Client: The target is a double zinc ribbon domain-containing protein from Aeromonas, with this sequence: MDLTDTLLTLAGLITAGLILRNRALGQPDWEALPTLPEYLARHPDCVTGDDENARCHACGSDKVVFHPLTGVGDYRLRHTCLACGKILFRSRAIL

The starting design is an 80-residue minibinder: NRKKKLLYFMTVQLIFHFLYITIILIIIIEHDGDGDDDGEIIRRIKRIREIMKKIYYKIMGKYFSEEETEFNFKNFWDSL

Here is the predicted structure of the unmutated complex.
Amino acid sequence: MDLTDTLLTLAGLITAGLILRNRALGQPDWEALPTLPEYLARHPDCVTGDDENARCHACGSDKVVFHPLTGVGDYRLRHTCLACGKILFRSRAIL
Amino acid sequence: NRKKKLLYFMTVQLIFHFLYITIILIIIIEHDGDGDDDGEIIRRIKRIREIMKKIYYKIMGKYFSEEETEFNFKNFWDSL
Repeated sequence: MDLTDTLLTLAGLITAGLILRNRALGQPDWEALPTLPEYLARHPDCVTGDDENARCHACGSDKVVFHPLTGVGDYRLRHTCLACGKILFRSRAIL
Repeated sequence: NRKKKLLYFMTVQLIFHFLYITIILIIIIEHDGDGDDDGEIIRRIKRIREIMKKIYYKIMGKYFSEEETEFNFKNFWDSL
């Protein structure tokens, strides 16, 4: 194997290892978050026109975004208010 | 629209992780060969981050607002 093949192989292994490590972490923290239906049951006034999103109960902002729990390759999503930074509810990436 | 947005996000994140790791490996190999000091390594990494930030914002702007892109880039960096 030449140097280029070695670098790409090593980079791929490190990337895969990081993805696997990240997926093993954080499950209890993610499971502690309500699902969207549970969140809206607690906060009926946070309903928006988007059935896959909600308003922040703390500040009232509708700028709520999704992002992976642990970064690359993680199907577990957190929904976070951009205005105040509070983590509100969870979902799964369905492709 | 969400399915495209999710697929695009996941693909970009994977490519950027792989690219960053590859670049870091190259820098480490060059450091061993050149004998660069630790301050030089840090400056090169900061420069790489700035370049990657510009490219990330340009690419992510197709489906994401500037505020979303800033948030996602910060989380990308924190995950490394």

Where do they meet?

Consultant: The binder's first helix runs along a greasy target helix, from Leu7 to Thr15, and across strands and loops around target Phe66 and Val72. Its third helix lies near target Lys63, Val65 and His67. Every structure and binding effect here is a computer prediction, with nothing measured.

Client: Binder Asn75, in the third helix, only grazes target His67. Could p.Asn75Arg cost the binder some of its grip?

Consultant: No, the predicted grip stays about as before. Arginine hydrogen-bonds to target His67 and the backbone of Pro68 and Leu69, but sits near the positive Arg78, where repulsion may cancel the benefit. The starting design remains the running best.

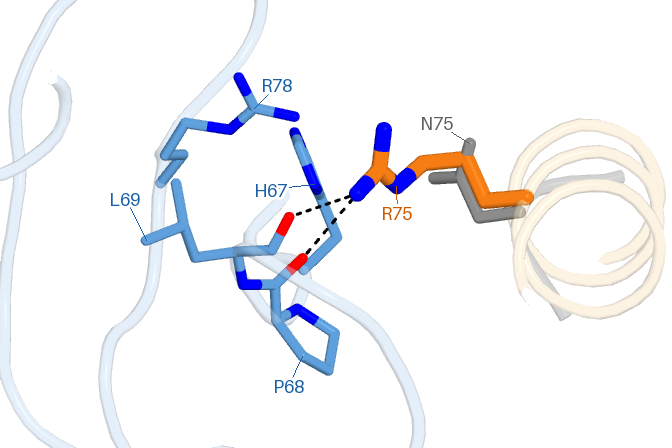
Replacement p.Asn75Arg beside target His67, Pro68, Leu69 and Arg78, with the old side chain gray, the new one orange and target residues blue. These views use one predicted model apiece and draw its polar contacts as dashes; some don't hold up in repeat predictions, and the text doesn't count them.

Client: In the first helix, Lys5 rests against target Phe66, and Phe18 against target Leu8, Ala11 and Gly12. Does p.Lys5His/p.Phe18Ile disrupt association?

Consultant: No, association is predicted to be promoted, and both are carried forward. His5 has no lasting contact, Ile18 meets target Thr15, and binder His17 gains a hydrogen bond to Thr15. A smaller residue at 18 may let the helices settle together, though this step cannot separate the replacements.

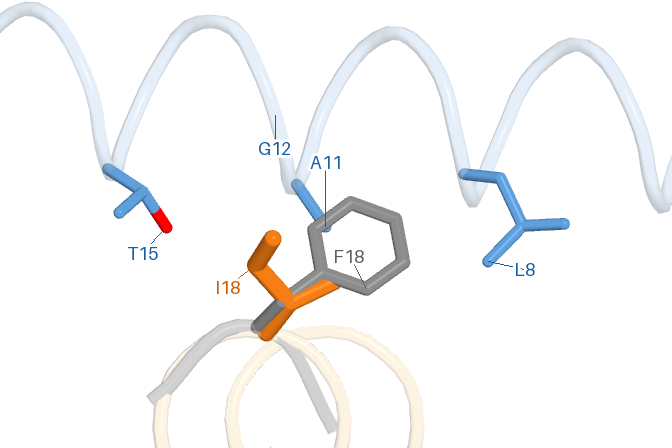
Replacement p.Phe18Ile with target Leu8, Ala11, Gly12 and Thr15.

Client: Ile29, farther along that helix, touches target Leu7. I suggest p.Ile29Val would impair recognition. True?

Consultant: Not true; modelled recognition stays steady. Valine still reaches target Leu7, so the extra carbon seems dispensable. The running best keeps isoleucine.

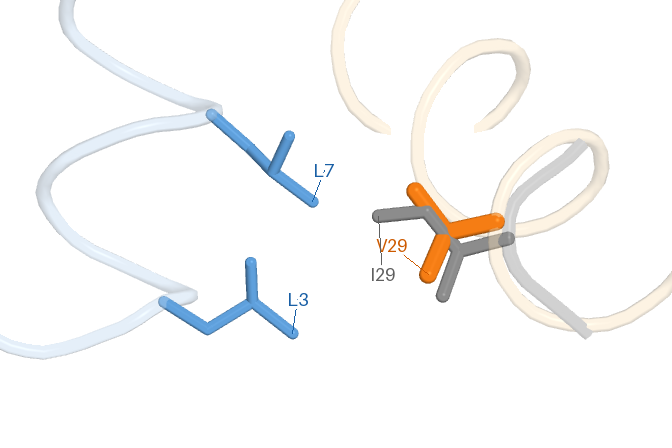
Replacement p.Ile29Val with target Leu3 and Leu7.

Client: Binder Leu6 touches target Phe66, Ala93 and Leu95; binder Leu7 touches Leu95, Met10 touches Gly73, and Ile29 touches target Leu7. Compared with the running best, does p.Leu6Val/p.Leu7Lys/p.Met10Phe/p.Ile29Val bind better?

Consultant: Yes, predicted binding improves, and the whole set is kept. Phe10 spreads across target Gly73, Asp74, Tyr75, Leu77 and Ala93. Val6 retains only Phe66, Lys7 skims Leu95, and Val29 keeps its partner. The ring filling a broad patch is a plausible cause, but it is not isolated here.

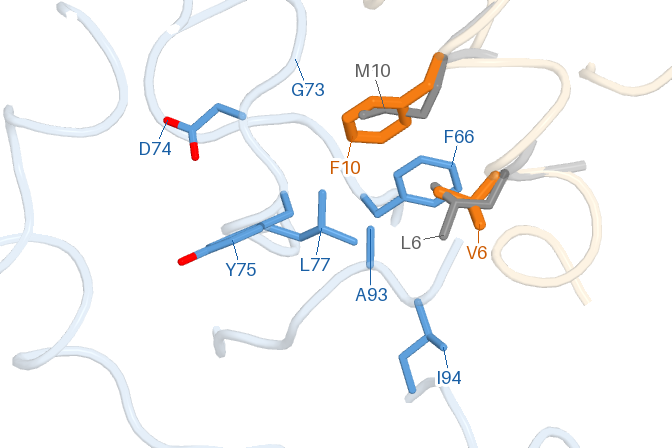
Replacements p.Met10Phe and p.Leu6Val with target Phe66, Gly73, Asp74, Tyr75, Leu77, Ala93 and Ile94.

Client: Leu14 contacts target Val72, while Phe71, in the third helix, covers target Val65, His67, Thr80 and Leu82. Can p.Leu14Met/p.Phe71Leu be regarded as beneficial for engagement?

Consultant: No, it is predicted to be strongly detrimental and is dropped. Met14 adds target Ile19, but Leu71 loses Val65 and Thr80. Leucine probably covers these strands less well than a flat ring, although the methionine may share responsibility.

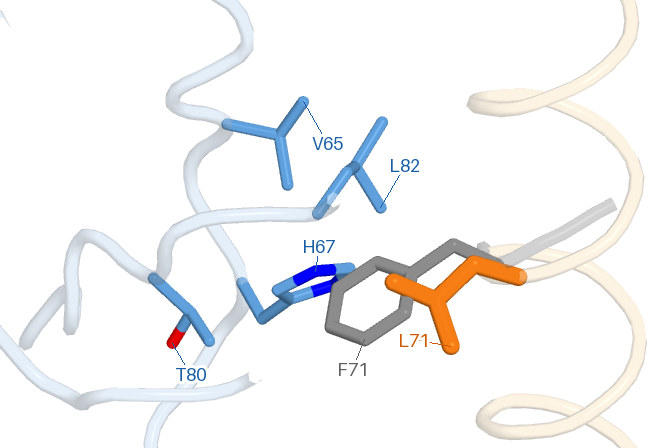
Replacement p.Phe71Leu with target Val65, His67, Thr80 and Leu82.

Client: His5 has no lasting target contact. Would the reversion p.His5Lys outcompete the running best?

Consultant: Plausibly not; they look evenly matched in the model, so histidine stays. Lysine regains target Phe66 while binder Lys3 loses its contacts. This hints that the earlier paired gain came from Ile18, though the background has since changed.

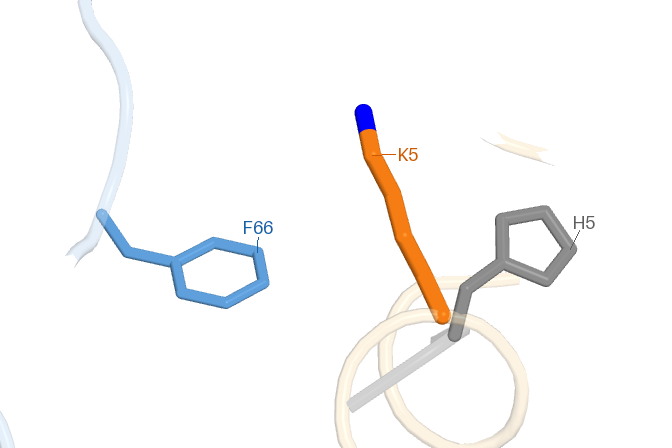
Replacement p.His5Lys with target Phe66.

Client: Phe10 spans the patch around target Tyr75 and Leu77, and binder Asn75 grazes His67. Could p.Phe10Ile/p.Asn75Ala cost some grip?

Consultant: Yes, the predicted grip loosens greatly, and neither is kept. No reliable bound arrangement emerges, so there are no new contacts to read. Losing the ring is the likelier cause, since the asparagine touches so little.

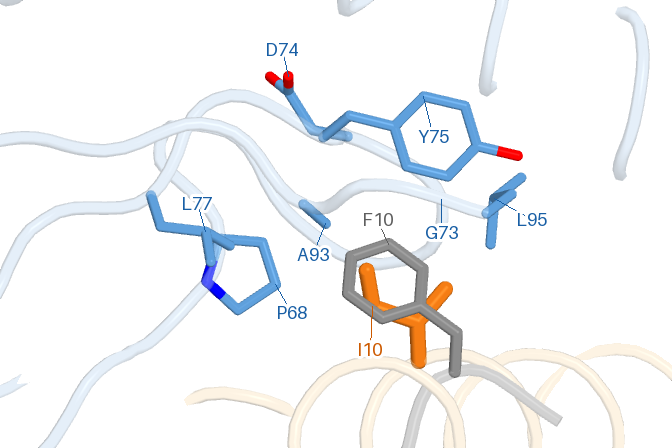
Replacement p.Phe10Ile with target Pro68, Gly73, Asp74, Tyr75, Leu77, Ala93 and Leu95.

Client: Leu25 lies against target Leu7, Leu10 and Ala11, and Asn72 brushes target Phe66 and His67. Does p.Leu25Trp/p.Asn72Leu disrupt association?

Consultant: No, computed association is essentially unaffected, and the running best stands. Trp25 trades target Ala11 for Ile14, while Leu72 meets Val65 and His67. The target helix seems to accommodate a larger hydrophobic group, with no net reward for this pair.

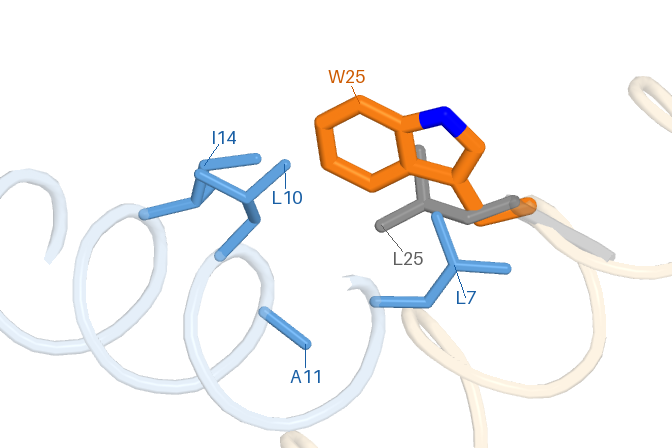
Replacement p.Leu25Trp with target Leu7, Leu10, Ala11 and Ile14.

Client: Asn75 sits lightly on target His67, and Ser79 on target Thr70 and Gly71. Suppose I say p.Asn75Leu/p.Ser79Asp would impair recognition. True?

Consultant: True, recognition is predicted to be impaired, so both are left behind. Leu75 leans on target His67, Asp79 only skirts the loop from Thr70 to Val72, and binder Phe71 loses Thr80. An unpartnered charge by that loop may be costly, but either replacement could be responsible.

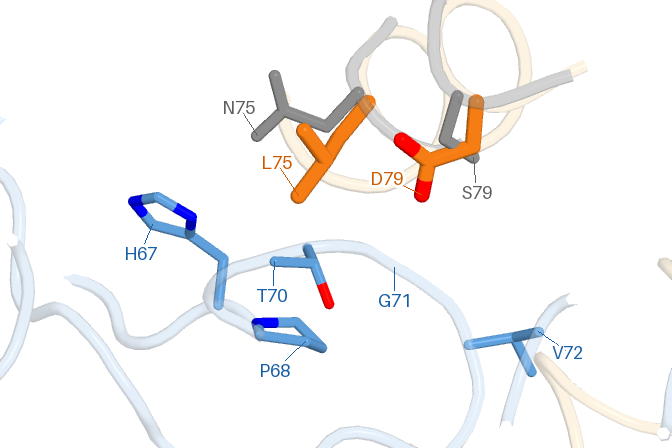
Replacements p.Ser79Asp and p.Asn75Leu with target His67, Pro68, Thr70, Gly71 and Val72.

Client: Back to Phe10, which covers target Gly73, Asp74, Tyr75, Leu77 and Ala93. Does p.Phe10Leu alone improve binding over the running best?

Consultant: No, predicted binding declines, and phenylalanine stays. Leucine reaches only target Tyr75. This isolates the position and suggests that being hydrophobic is not enough: the patch seems to need the ring's breadth.

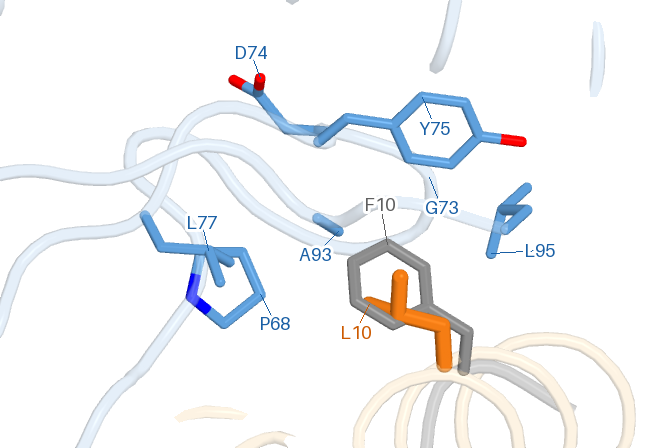
Replacement p.Phe10Leu with target Pro68, Gly73, Asp74, Tyr75, Leu77, Ala93 and Leu95.

Client: Lys58, in the second helix, makes no persistent target contact. Can p.Lys58Ile be considered beneficial?

Consultant: No, it is inconsequential in the prediction and is not adopted. Isoleucine makes no lasting contact either, presumably because the position lies away from the interface.

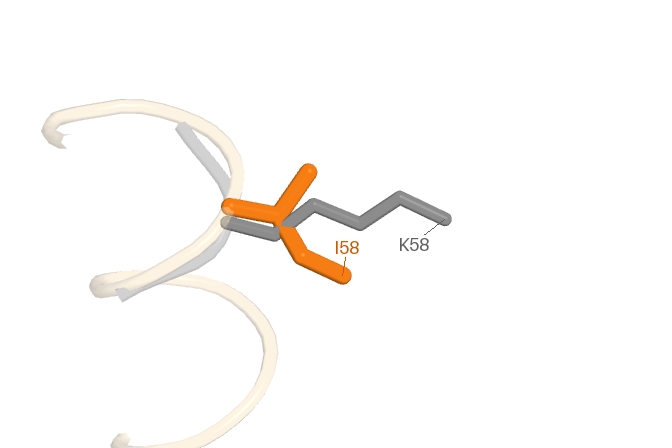
Replacement p.Lys58Ile, with no target residue close enough to draw.

Client: Ile21, in the first helix, touches target Ala11 and Ile14. Would p.Ile21His outcompete the running best?

Consultant: Yes, the predictions suggest it would, and it becomes the running best. Histidine touches the same target residues. Binder Arg2 gains contact with target Glu52 as binder Lys3 loses its contacts, but that shift also accompanies neutral steps. The contacts don't explain this gain.

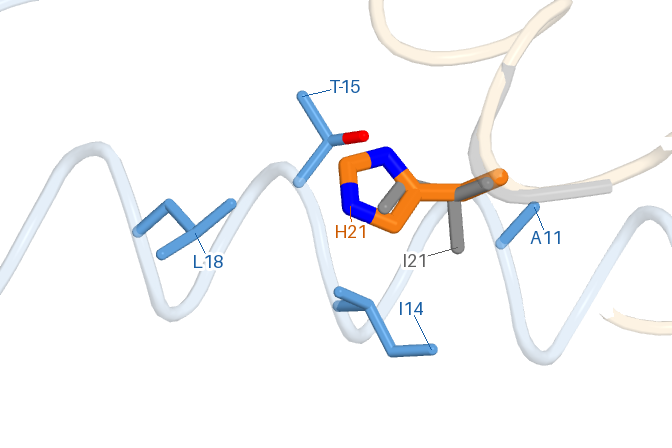
Replacement p.Ile21His with target Ala11, Ile14, Thr15 and Leu18.

Client: Leu25 meets target Leu7, Leu10 and Ala11. Glu67, in the third helix, forms a salt bridge with target Lys63 and touches Leu82. Could p.Leu25Pro/p.Glu67Lys cost some grip?

Consultant: Yes, the modelled grip loosens sharply, and the pair is discarded. Pro25 hardly reaches target Leu7, binder Val29 loses it too, and the salt bridge disappears. Proline tends to kink helices, and Lys67 puts a positive charge where target Lys63 had a negative partner, so either could do harm.

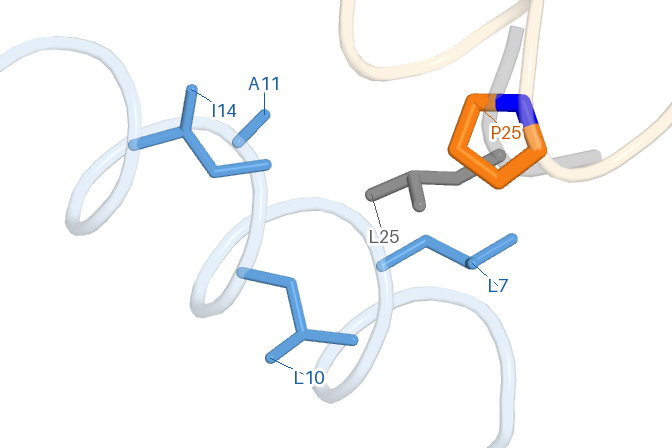
Replacement p.Leu25Pro with target Leu7, Leu10, Ala11 and Ile14.

Client: Thr22 makes glancing contact with target Leu7, Leu8 and Ala11. Does p.Thr22Trp disrupt association?

Consultant: Yes, association is predicted to be severely disrupted, with no trustworthy complex, so threonine stays. The helices probably pass too closely here to admit tryptophan. Light contact need not mean spare room.

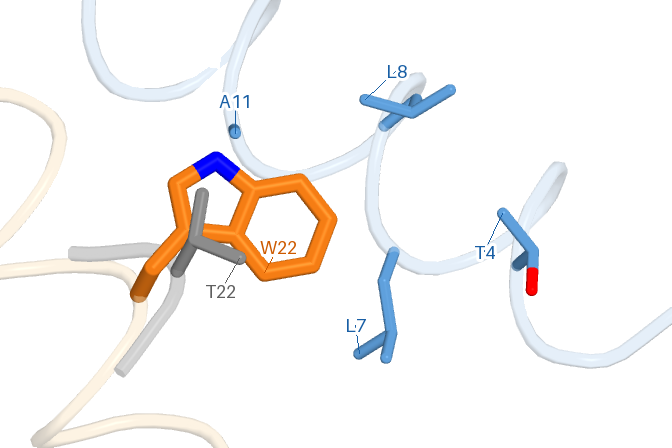
Replacement p.Thr22Trp with target Thr4, Leu7, Leu8 and Ala11.

Client: Gln13, also in the first helix, just brushes target Val72. My claim is that p.Gln13Ser would impair recognition. True?

Consultant: True, predicted recognition suffers greatly, and glutamine stays. Serine still brushes Val72, so local contacts don't explain it. Elsewhere, binder Arg2 loses its salt bridge to target Asp50, and binder Phe9 loses Phe66. Serine favors helices less than glutamine and may unsettle this one.

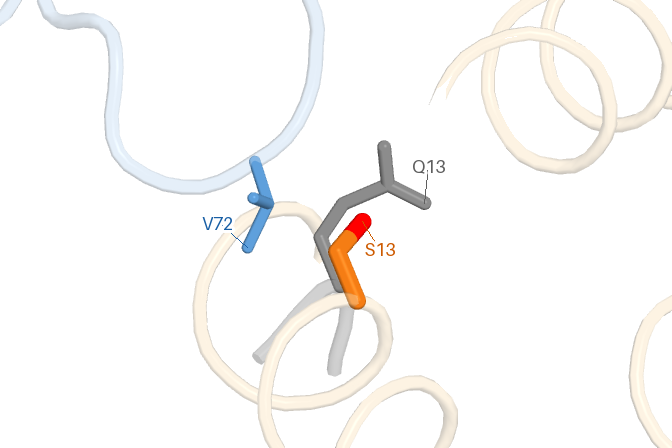
Replacement p.Gln13Ser with target Val72.

Client: Arg2 forms salt bridges with target Asp50 and Glu52, and Phe10 fills the patch around target Tyr75. Does p.Arg2Lys/p.Phe10Ile bind better than the running best?

Consultant: No, computed binding declines steeply, and neither is retained. Lys2 keeps the charge but loses both bridges, and Ile10 reaches only target Tyr75. Both isoleucine variants at 10 fare worse than the leucine one, though each carries a second replacement that may contribute.

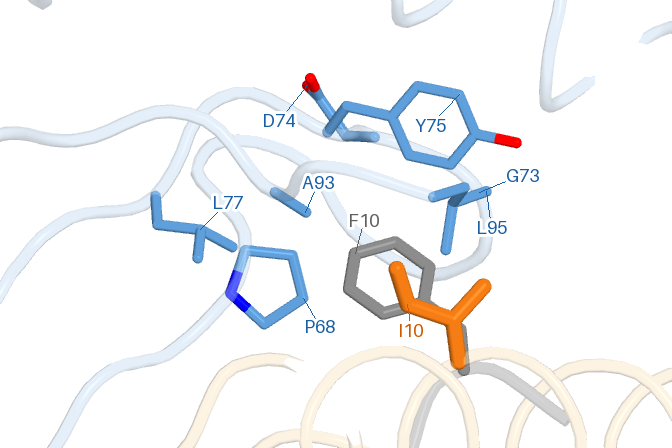
Replacement p.Phe10Ile with target Pro68, Gly73, Asp74, Tyr75, Leu77, Ala93 and Leu95.

Client: His21 contacts target Ala11 and Ile14, and Phe64, in a binder loop, rests on target Phe66. Can p.His21Met/p.Phe64Ile be regarded as beneficial?

Consultant: No, it is predicted to be highly detrimental and is set aside. The model finds no convincing placement for the binder. Losing the aromatic pairing with target Phe66 may matter, as may losing the histidine, but their shares are unknown.

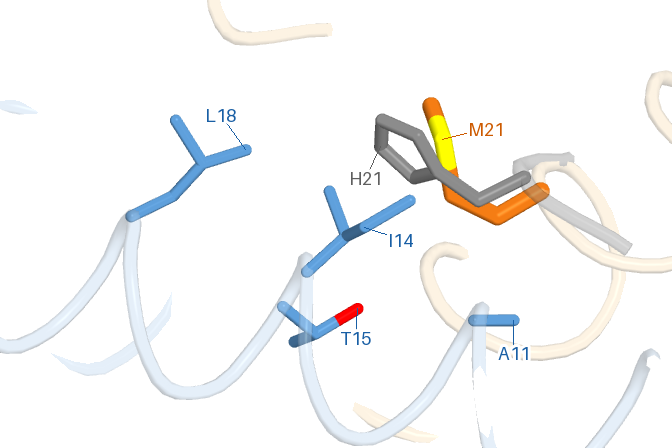
Replacement p.His21Met with target Ala11, Ile14, Thr15 and Leu18.

Client: Which design is best overall?

Consultant: The one carrying p.Lys5His/p.Leu6Val/p.Leu7Lys/p.Met10Phe/p.Phe18Ile/p.Ile21His/p.Ile29Val. It is predicted to bind far better than the start, with a confidently modelled interface. Its sequence is: NRKKHVKYFFTVQLIFHILYHTIILIIIVEHDGDGDDDGEIIRRIKRIREIMKKIYYKIMGKYFSEEETEFNFKNFWDSL

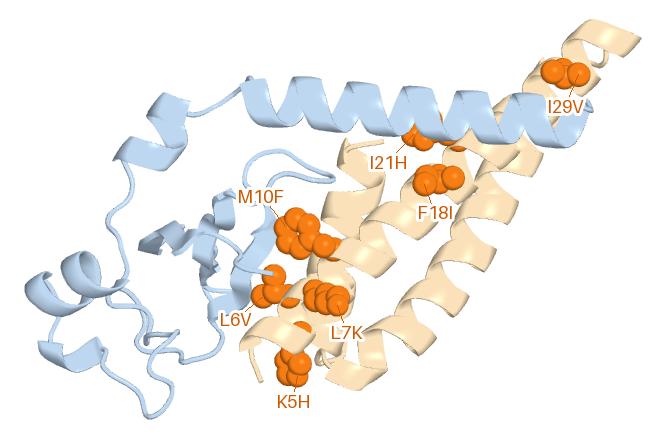
The whole final complex, with the target pale blue, the binder pale orange and side chains that differ from the start as orange spheres.

Client: What does this target want from a binder?

Consultant: The predictions favor aromatic rings against its strands and loops. The clearest case is binder Phe10, over the patch around target Tyr75 and Leu77. Binder Phe71, across Val65, His67, Thr80 and Leu82, and Phe64, against Phe66, also look worth keeping, though both are only replaced in pairs.

Along the target helix, the predictions favor binder Ile18 by Thr15, His21 by Ala11 and Ile14, a small residue at 22, and hydrophobic side chains at 25 and 29 by target Leu7. At the edges, they favor complementary charges, with binder Arg2 facing Asp50 and Glu52 and binder Glu67 facing Lys63, again on paired evidence. Gln13 is best retained despite its light contact.

They disfavor leucine or isoleucine at binder position 10, tryptophan at 22, serine at 13, and probably proline at 25 or a positive charge at 67. Extra contacts from positions 5, 72 and 75 bring no predicted gain in the variants tried.